Our starting design is a minibinder of 94 residues, and it sits with its second and third helices against a stretch of helix and loop on the target, a NIPSNAP domain-containing protein from Pseudocercospora. Every structure and every effect on binding that we discuss is computed, not measured.

Here is the target: MSYIPALRTYTFKSATAAQTFLPFFKNAAYSLKQNHNVITTGVFRSTTNPAQVIAMVHYPITSQPGEIIKSYLTSEAFVKDTMGMDMKANVERVEEEILEVVEFE

And here is the starting binder: DDEDIEELNVALNDDERKVAKAVFKYLKKVLKDILKSNLSVEEKVEKAKKIYKNMASFVLFHKDILSEEVQKKLIKKVKKIVEKKIKKIKKQNQ

Along the binder's second helix, Asp15 forms a salt bridge with the target's Lys70, while Lys25 and Lys29 pair with the target's Glu76. Along the third, Met55, Phe58 and Phe61 cover a greasy patch made of the target's Phe78, Val79, Met83, Met87 and Val91. Each round mutates the best design so far, which we call the incumbent, and is judged against it.

Round 1 is Lys18Arg/Phe61Leu. Lys18 only grazes the target's Thr74, whereas Phe61 rests against its Met87, Lys88 and Val91. With these mutations introduced, predicted affinity falls sharply. The variant cannot be placed reliably on the target, so we have no new contacts to read, but leucine may be a poor substitute for a broad, flat ring.

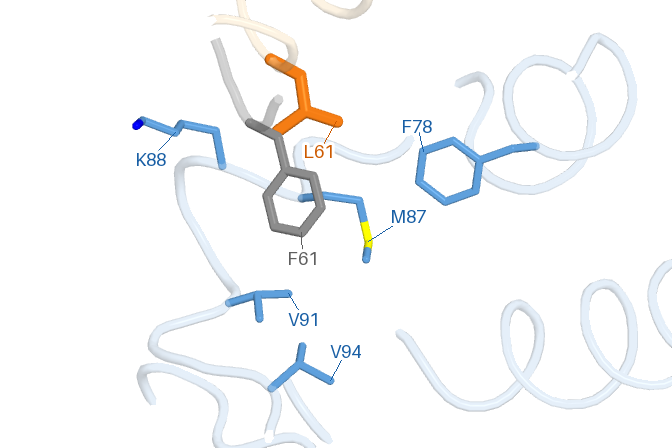
Phe61Leu is shown with the old side chain in gray, the new one in orange, and target residues, including Phe78, Met87 and Val91, in blue. The close-ups each come from a single predicted structure, whose polar contacts are dashed; a bond that most other predictions lack is treated as absent in the text.

Round 2 tries Tyr26Phe/Phe61Arg, changing the same ring along with a tyrosine that lies across the target's Val79, Lys80 and Met83. Introduce this pair and what you get is a steep decline in predicted binding. Again no trustworthy pose emerges. Putting a charge against a hydrophobic surface is plausibly costly, though the lost tyrosine hydroxyl could also matter.

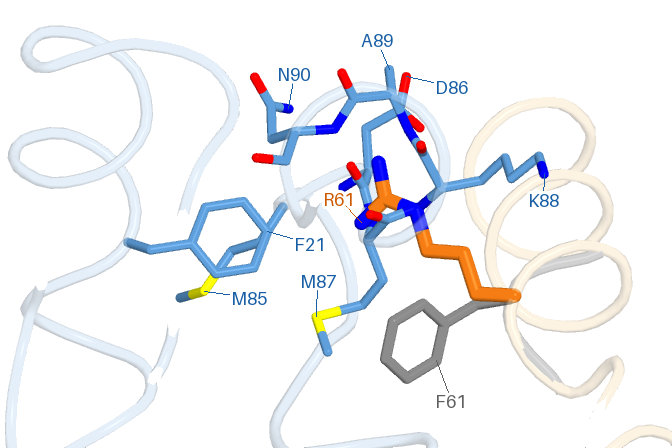
Phe61Arg, with the variant laid onto the earlier pose, appears near the target's Asp86, Met87 and Lys88.

Round 3 turns to polar contacts with Asp15Asn/Ser57Ala. Asp15 pairs with the target's Lys70, and Ser57 hydrogen-bonds to the target's Asp86 and the backbone of its Lys88. For this variant, computed affinity drops far below the incumbent's. Its placement is uncertain, but asparagine has no charge and alanine no hydroxyl, so either loss could be responsible.

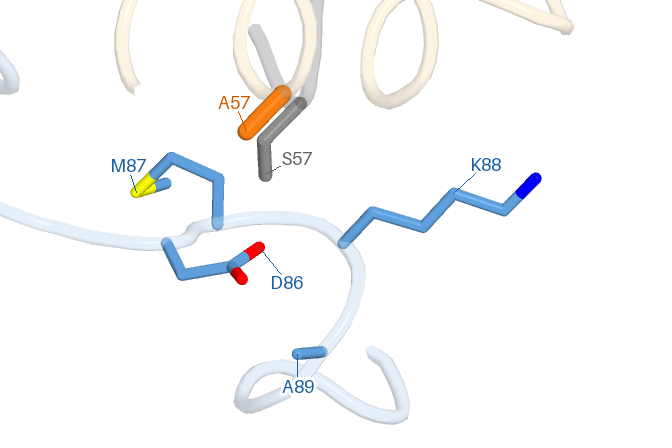
Ser57Ala is seen beside the target's Asp86, Met87 and Lys88.

Round 4, Lys18Arg/Phe61Ile, returns to the lysine near the target's Thr74 and the ring on its Met87, Lys88 and Val91. The binder bearing these mutations is predicted to engage the target much less tightly than the incumbent does, and it finds no convincing pose. Hydrophobicity alone may not suffice at position 61, although Lys18Arg accompanies both isoleucine and leucine and could share the blame.

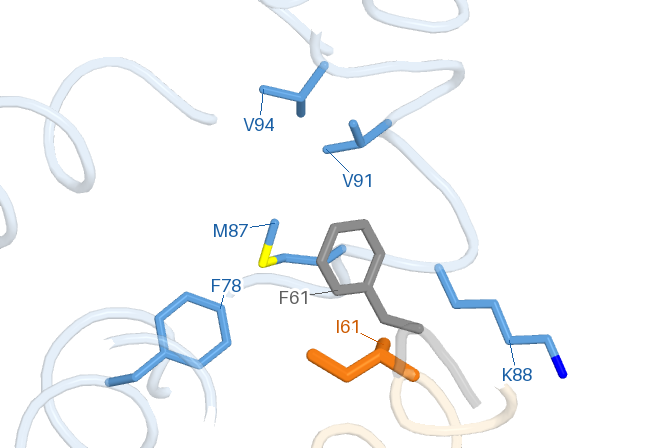
Phe61Ile is drawn among the target's Phe78, Met87, Lys88 and Val91.

Round 5 brings Val23Leu/Ile51Tyr, enlarging side chains that just brush the target's Val79 and Met83, respectively. The double substitution reduces modelled affinity, and the starting design stays. Leu23 still hardly reaches the target. Tyr51 does settle against the target's Met83, but the binder's Met55 loses its contact with the target's Val79, so the added bulk may disturb a neighbor's fit.

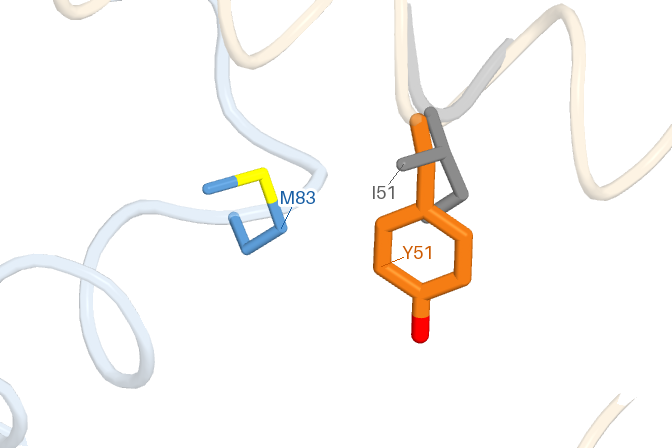
Ile51Tyr is shown next to the target's Met83.

Round 6 is Lys25Arg/His62Leu. Lys25 has its salt bridge to the target's Glu76, and His62 lies against the target's Phe78 while hydrogen-bonding to the backbone of its Leu73. With this pair introduced, predicted affinity rises sharply, and we have a new incumbent.

Curiously, both polar links are gone, and Arg25 and Leu62 only skim the old partners. What appears instead is contact between the binder's Ile65 and the target's Leu73 and Thr74. Perhaps replacing histidine lets this part of the helix seat better, but we cannot divide the credit between the mutations.

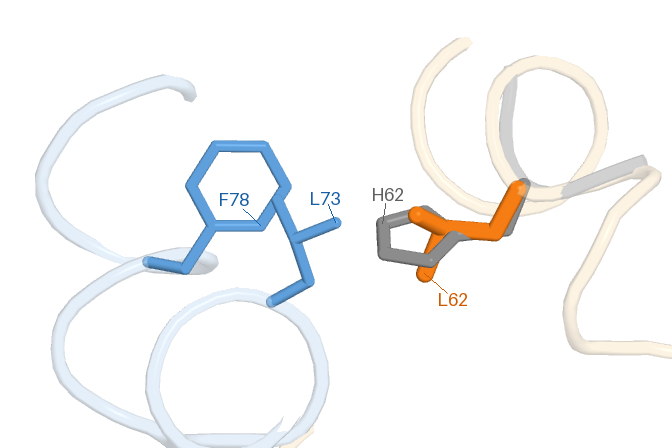
His62Leu is shown with the target's Leu73 and Phe78.

Round 7 adds Ile51Leu/Phe61Leu to that design. Ile51 sits at the fringe of the target's Met83, and Phe61 now touches the target's Phe78 as well as its Met87, Lys88 and Val91. Make these changes and you get a large decline in computed binding, with no dependable pose. Leucine at 61 has now fared badly with different partners, which points toward the missing ring.

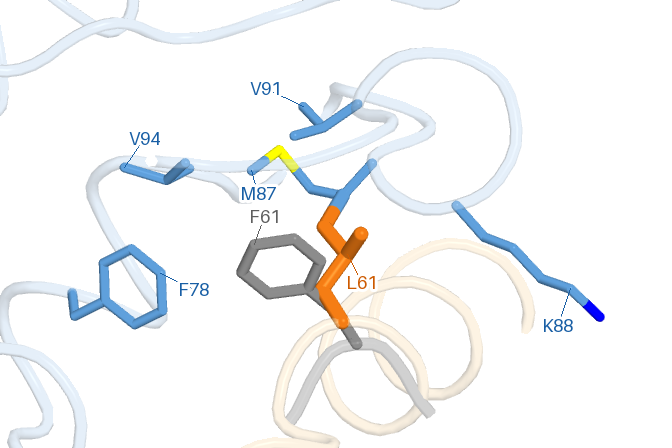
Phe61Leu appears amid the target's Phe78, Met87, Lys88 and Val91.

Round 8, Lys29His/Phe61Met, replaces that ring and a lysine paired with the target's Glu76. For this variant, predicted affinity relative to the incumbent falls a long way. The complex is too uncertain to inspect. Flexible methionine may fail to mimic a rigid ring, and histidine, mostly neutral, is unlikely to keep the salt bridge.

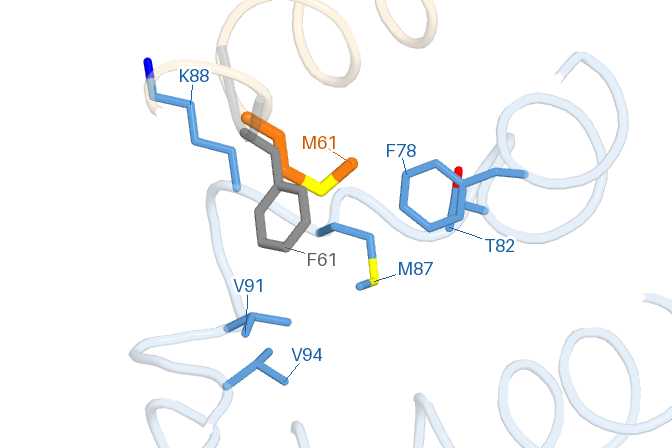
Phe61Met is drawn with the target's Phe78, Thr82, Met87 and Val91.

Round 9 tries Asn54Asp/Met55Phe. Both original residues lean on the target's Met83, and Met55 also meets its Val79. The binder bearing this pair is expected to hold the target more tightly than the incumbent does, so both mutations carry forward. Asp54 and Phe55 keep the same partners, which leaves the gain unexplained by contacts alone. Phenylalanine may simply fill the hydrophobic space more fully.

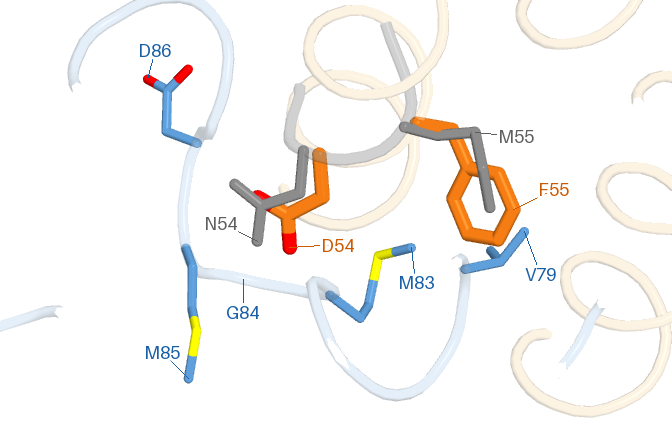
Asn54Asp/Met55Phe is shown near the target's Val79, Met83 and Gly84.

Round 10 is Ala22Leu/Arg25His. Ala22 nestles against the target's Ser75 and Glu76, and Arg25 lightly touches that glutamate. The double substitution greatly reduces predicted affinity. Leu22 keeps alanine's partners, His25 makes no lasting contact, and Tyr26 gains a hydrogen bond to the target's Glu76. Meanwhile Lys29 loses its salt bridge, Asp54 leaves the target's Met83, and Phe55 leaves its Val79. The larger residue at 22 may be wedging the surfaces apart.

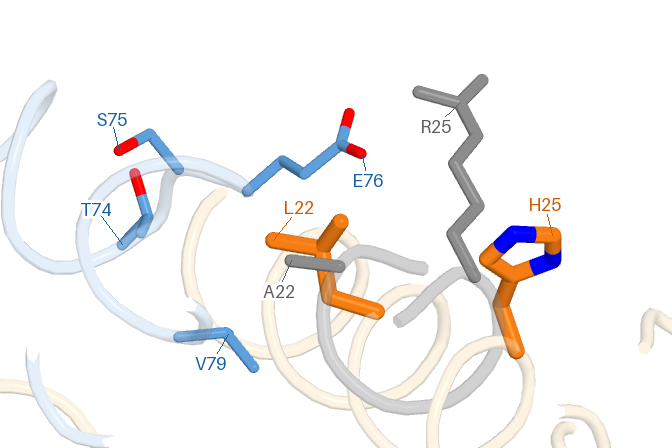
Ala22Leu/Arg25His is seen opposite the target's Thr74, Ser75, Glu76 and Val79.

Round 11, Asp15Gly/Ser57Ala, revisits the salt bridge to the target's Lys70 and the hydrogen bond to its Asp86. With these mutations in place, modelled affinity falls steeply. Gly15 merely grazes the target's Thr74, and Ala57 its Asp86. Elsewhere, the binder's Lys18, Phe61 and Ile65 lose their packing against the target's Thr74, Val91 and Leu73, respectively. Together with round 3, this suggests that one or both polar links hold the wider interface in register.

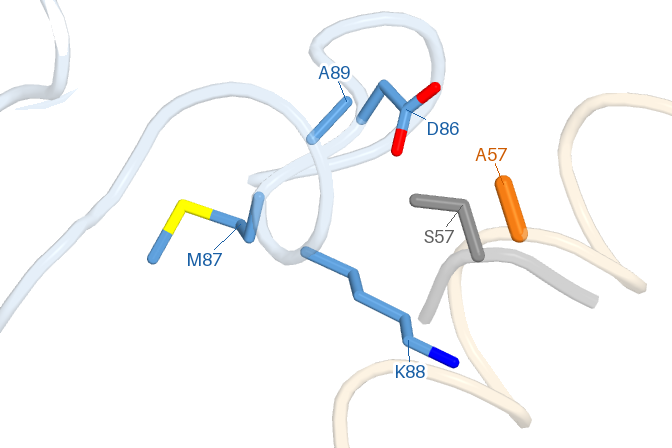
Ser57Ala is drawn alongside the target's Asp86, Met87, Lys88 and Ala89.

Round 12 brings Asp54Gly/Phe61Gln. Asp54 rests on the target's Met83, and Phe61 on the patch around its Phe78 and Met87. Introduce these and the result is a severe decline in predicted binding, without a credible pose. Glutamine is probably too polar for that patch, and glycine may loosen the helix.

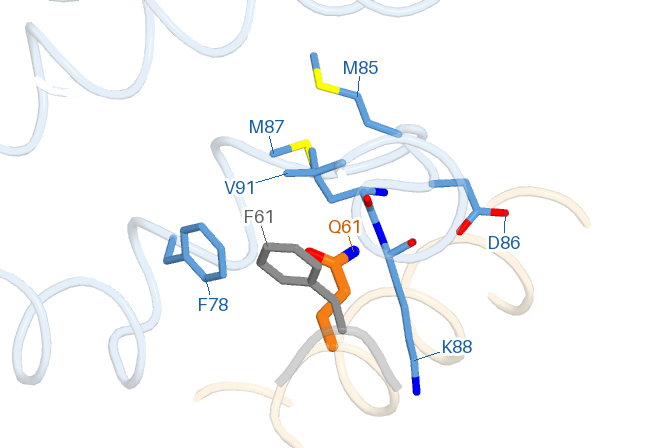
Phe61Gln is shown among the target's Phe78, Met87, Lys88 and Val91.

Round 13 is Ala22His/Leu62Tyr. Ala22 lies close against the target's Ser75 and Glu76, while Leu62 skims its Leu73 and Phe78. For this variant, computed affinity sinks far below the incumbent's, and no reliable arrangement is found. Both side chains grow, so crowding is a reasonable guess, and one that agrees with round 10.

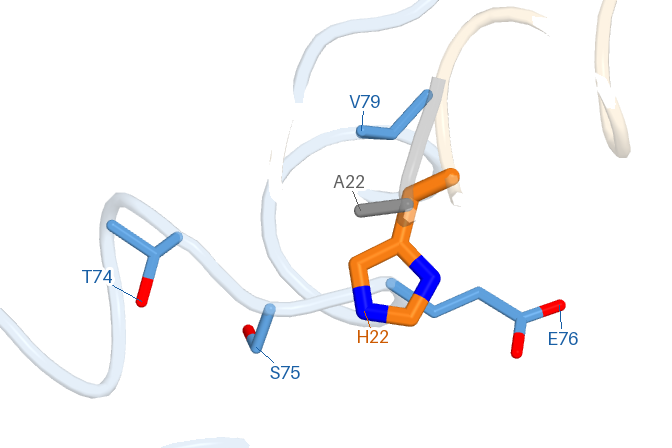
Ala22His appears beside the target's Thr74, Ser75 and Glu76.

Round 14 tries Phe58Lys/Phe61Tyr. Phe58 covers the target's Phe78 and Val79, and Phe61 its Phe78, Met87, Lys88 and Val91. The binder bearing both mutations is predicted to engage the target more tightly than the incumbent does, and takes its place.

Tyr61 keeps all of the old ring's partners. Lys58 lies along the target's Val79 and Met83 and hydrogen-bonds to both the side chain and backbone of its Thr82. Lysine seems suited here because it offers a greasy stem with a polar tip, though neither mutation is tested alone. Asp54 also gains a hydrogen bond to the backbone of the target's Gly84, and Leu62 closes onto its Leu73 and Phe78. In exchange, Lys18 and Ser57 give up packing against the target's Thr74 and Asp86.

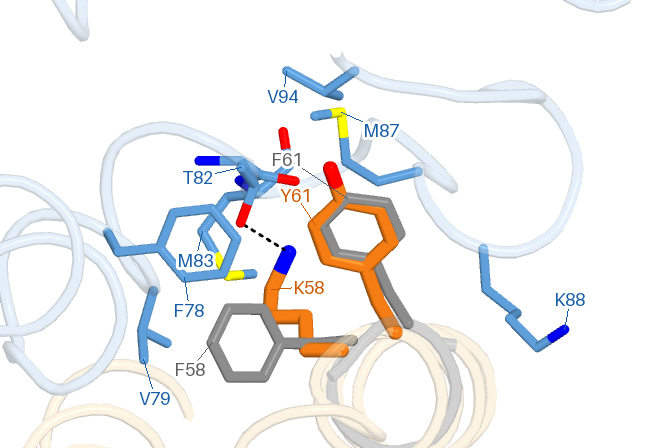
Phe58Lys/Phe61Tyr is shown with the target's Phe78, Val79, Thr82, Met83 and Met87.

Round 15, Lys58Arg/Tyr61His, changes the lysine bonded to the target's Thr82 and the tyrosine beside its Phe78 and Met87. This double substitution strongly reduces expected affinity, and the pose is left in doubt. Arginine's broad tip may not fit where lysine's does, and histidine's ring is smaller and more polar than tyrosine's.

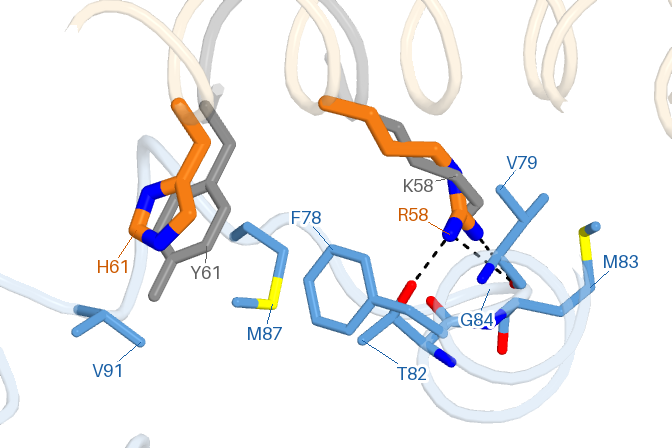
Lys58Arg/Tyr61His is drawn near the target's Phe78, Thr82, Met83 and Met87.

Round 16 is Val23Lys/Tyr26Asp. Val23 brushes the target's Val79, and Tyr26 now spans its Glu76, Val79, Lys80 and Met83. With this pair introduced, predicted affinity plunges, and there is no secure pose to examine. Both mutations likely bring charge to a partly greasy surface, and aspartate cannot cover the area that tyrosine does.

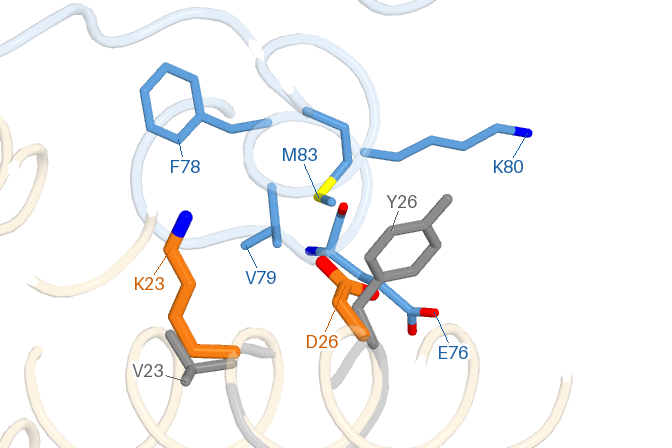
Val23Lys/Tyr26Asp, with the variant laid onto the earlier pose, faces the target's Glu76, Val79, Lys80 and Met83.

Round 17 tries Asp54Met/Tyr61Glu. Asp54 touches the target's Met83 and bonds to its Gly84 backbone, while Tyr61 sits against its Phe78, Met87, Lys88 and Val91. Introduce these and you get a large decline in modelled binding. Met54 keeps the packing but not the hydrogen bond. Glu61 leaves the hydrophobic patch and ends up against the target's Asp86, where the like charges probably repel. Some packing appears elsewhere, but Asp15 loses the target's Lys70 and Tyr26 loses its Val79.

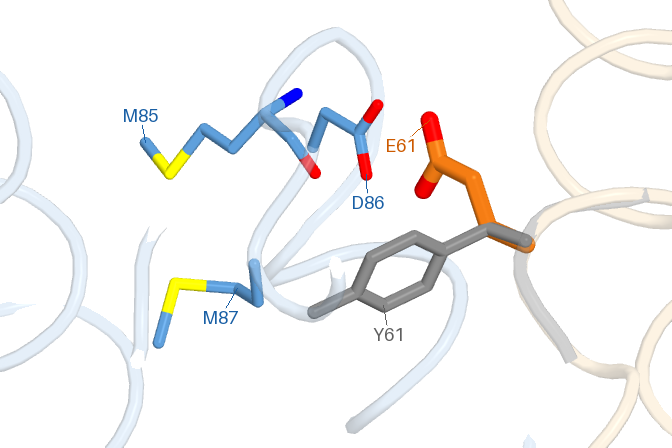
Tyr61Glu, with the old binder laid onto the new pose, is shown by the target's Met85, Asp86 and Met87.

The best design overall is therefore the incumbent from round 14, carrying Lys25Arg/Asn54Asp/Met55Phe/Phe58Lys/Phe61Tyr/His62Leu. It is predicted to bind far better than the starting design, and its interface is modelled with confidence.

Here is its sequence: DDEDIEELNVALNDDERKVAKAVFRYLKKVLKDILKSNLSVEEKVEKAKKIYKDFASKVLYLKDILSEEVQKKLIKKVKKIVEKKIKKIKKQNQ

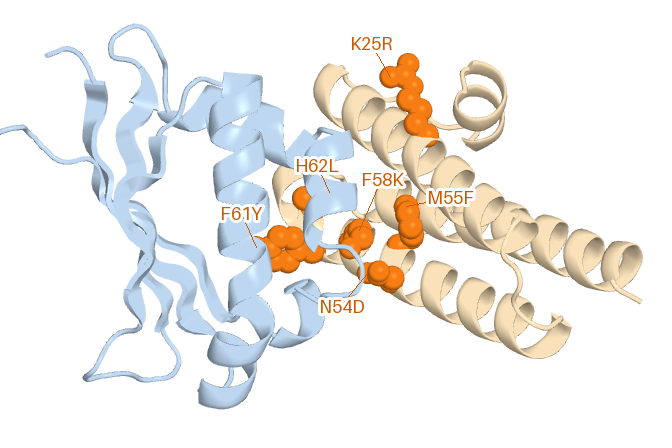
The whole final complex is shown with the target in pale blue, the binder in pale orange, and the side chains that differ from the start as orange spheres.

So what does this target want from a binder? Our mutations all come in pairs, so each preference is an inference. Most consistently, the predictions favor phenylalanine or tyrosine at binder position 61, against the target's Phe78, Met87, Lys88 and Val91. They favor broad side chains such as Tyr26 and Phe55 over the target's Val79 and Met83, with Lys58 reaching its Thr82 and Asp54 its Gly84 backbone. Hydrophobic Leu62 and Ile65 cover the area around the target's Leu73. Around this core, the favored design keeps Asp15, Lys29 and Ser57 as polar partners for the target's Lys70, Glu76 and Asp86.

The predictions argue against aliphatic, charged or smaller polar residues at 61, against extra bulk at 22, against charging 23 and 26 together, and against stripping the polar links from 15 and 57 together.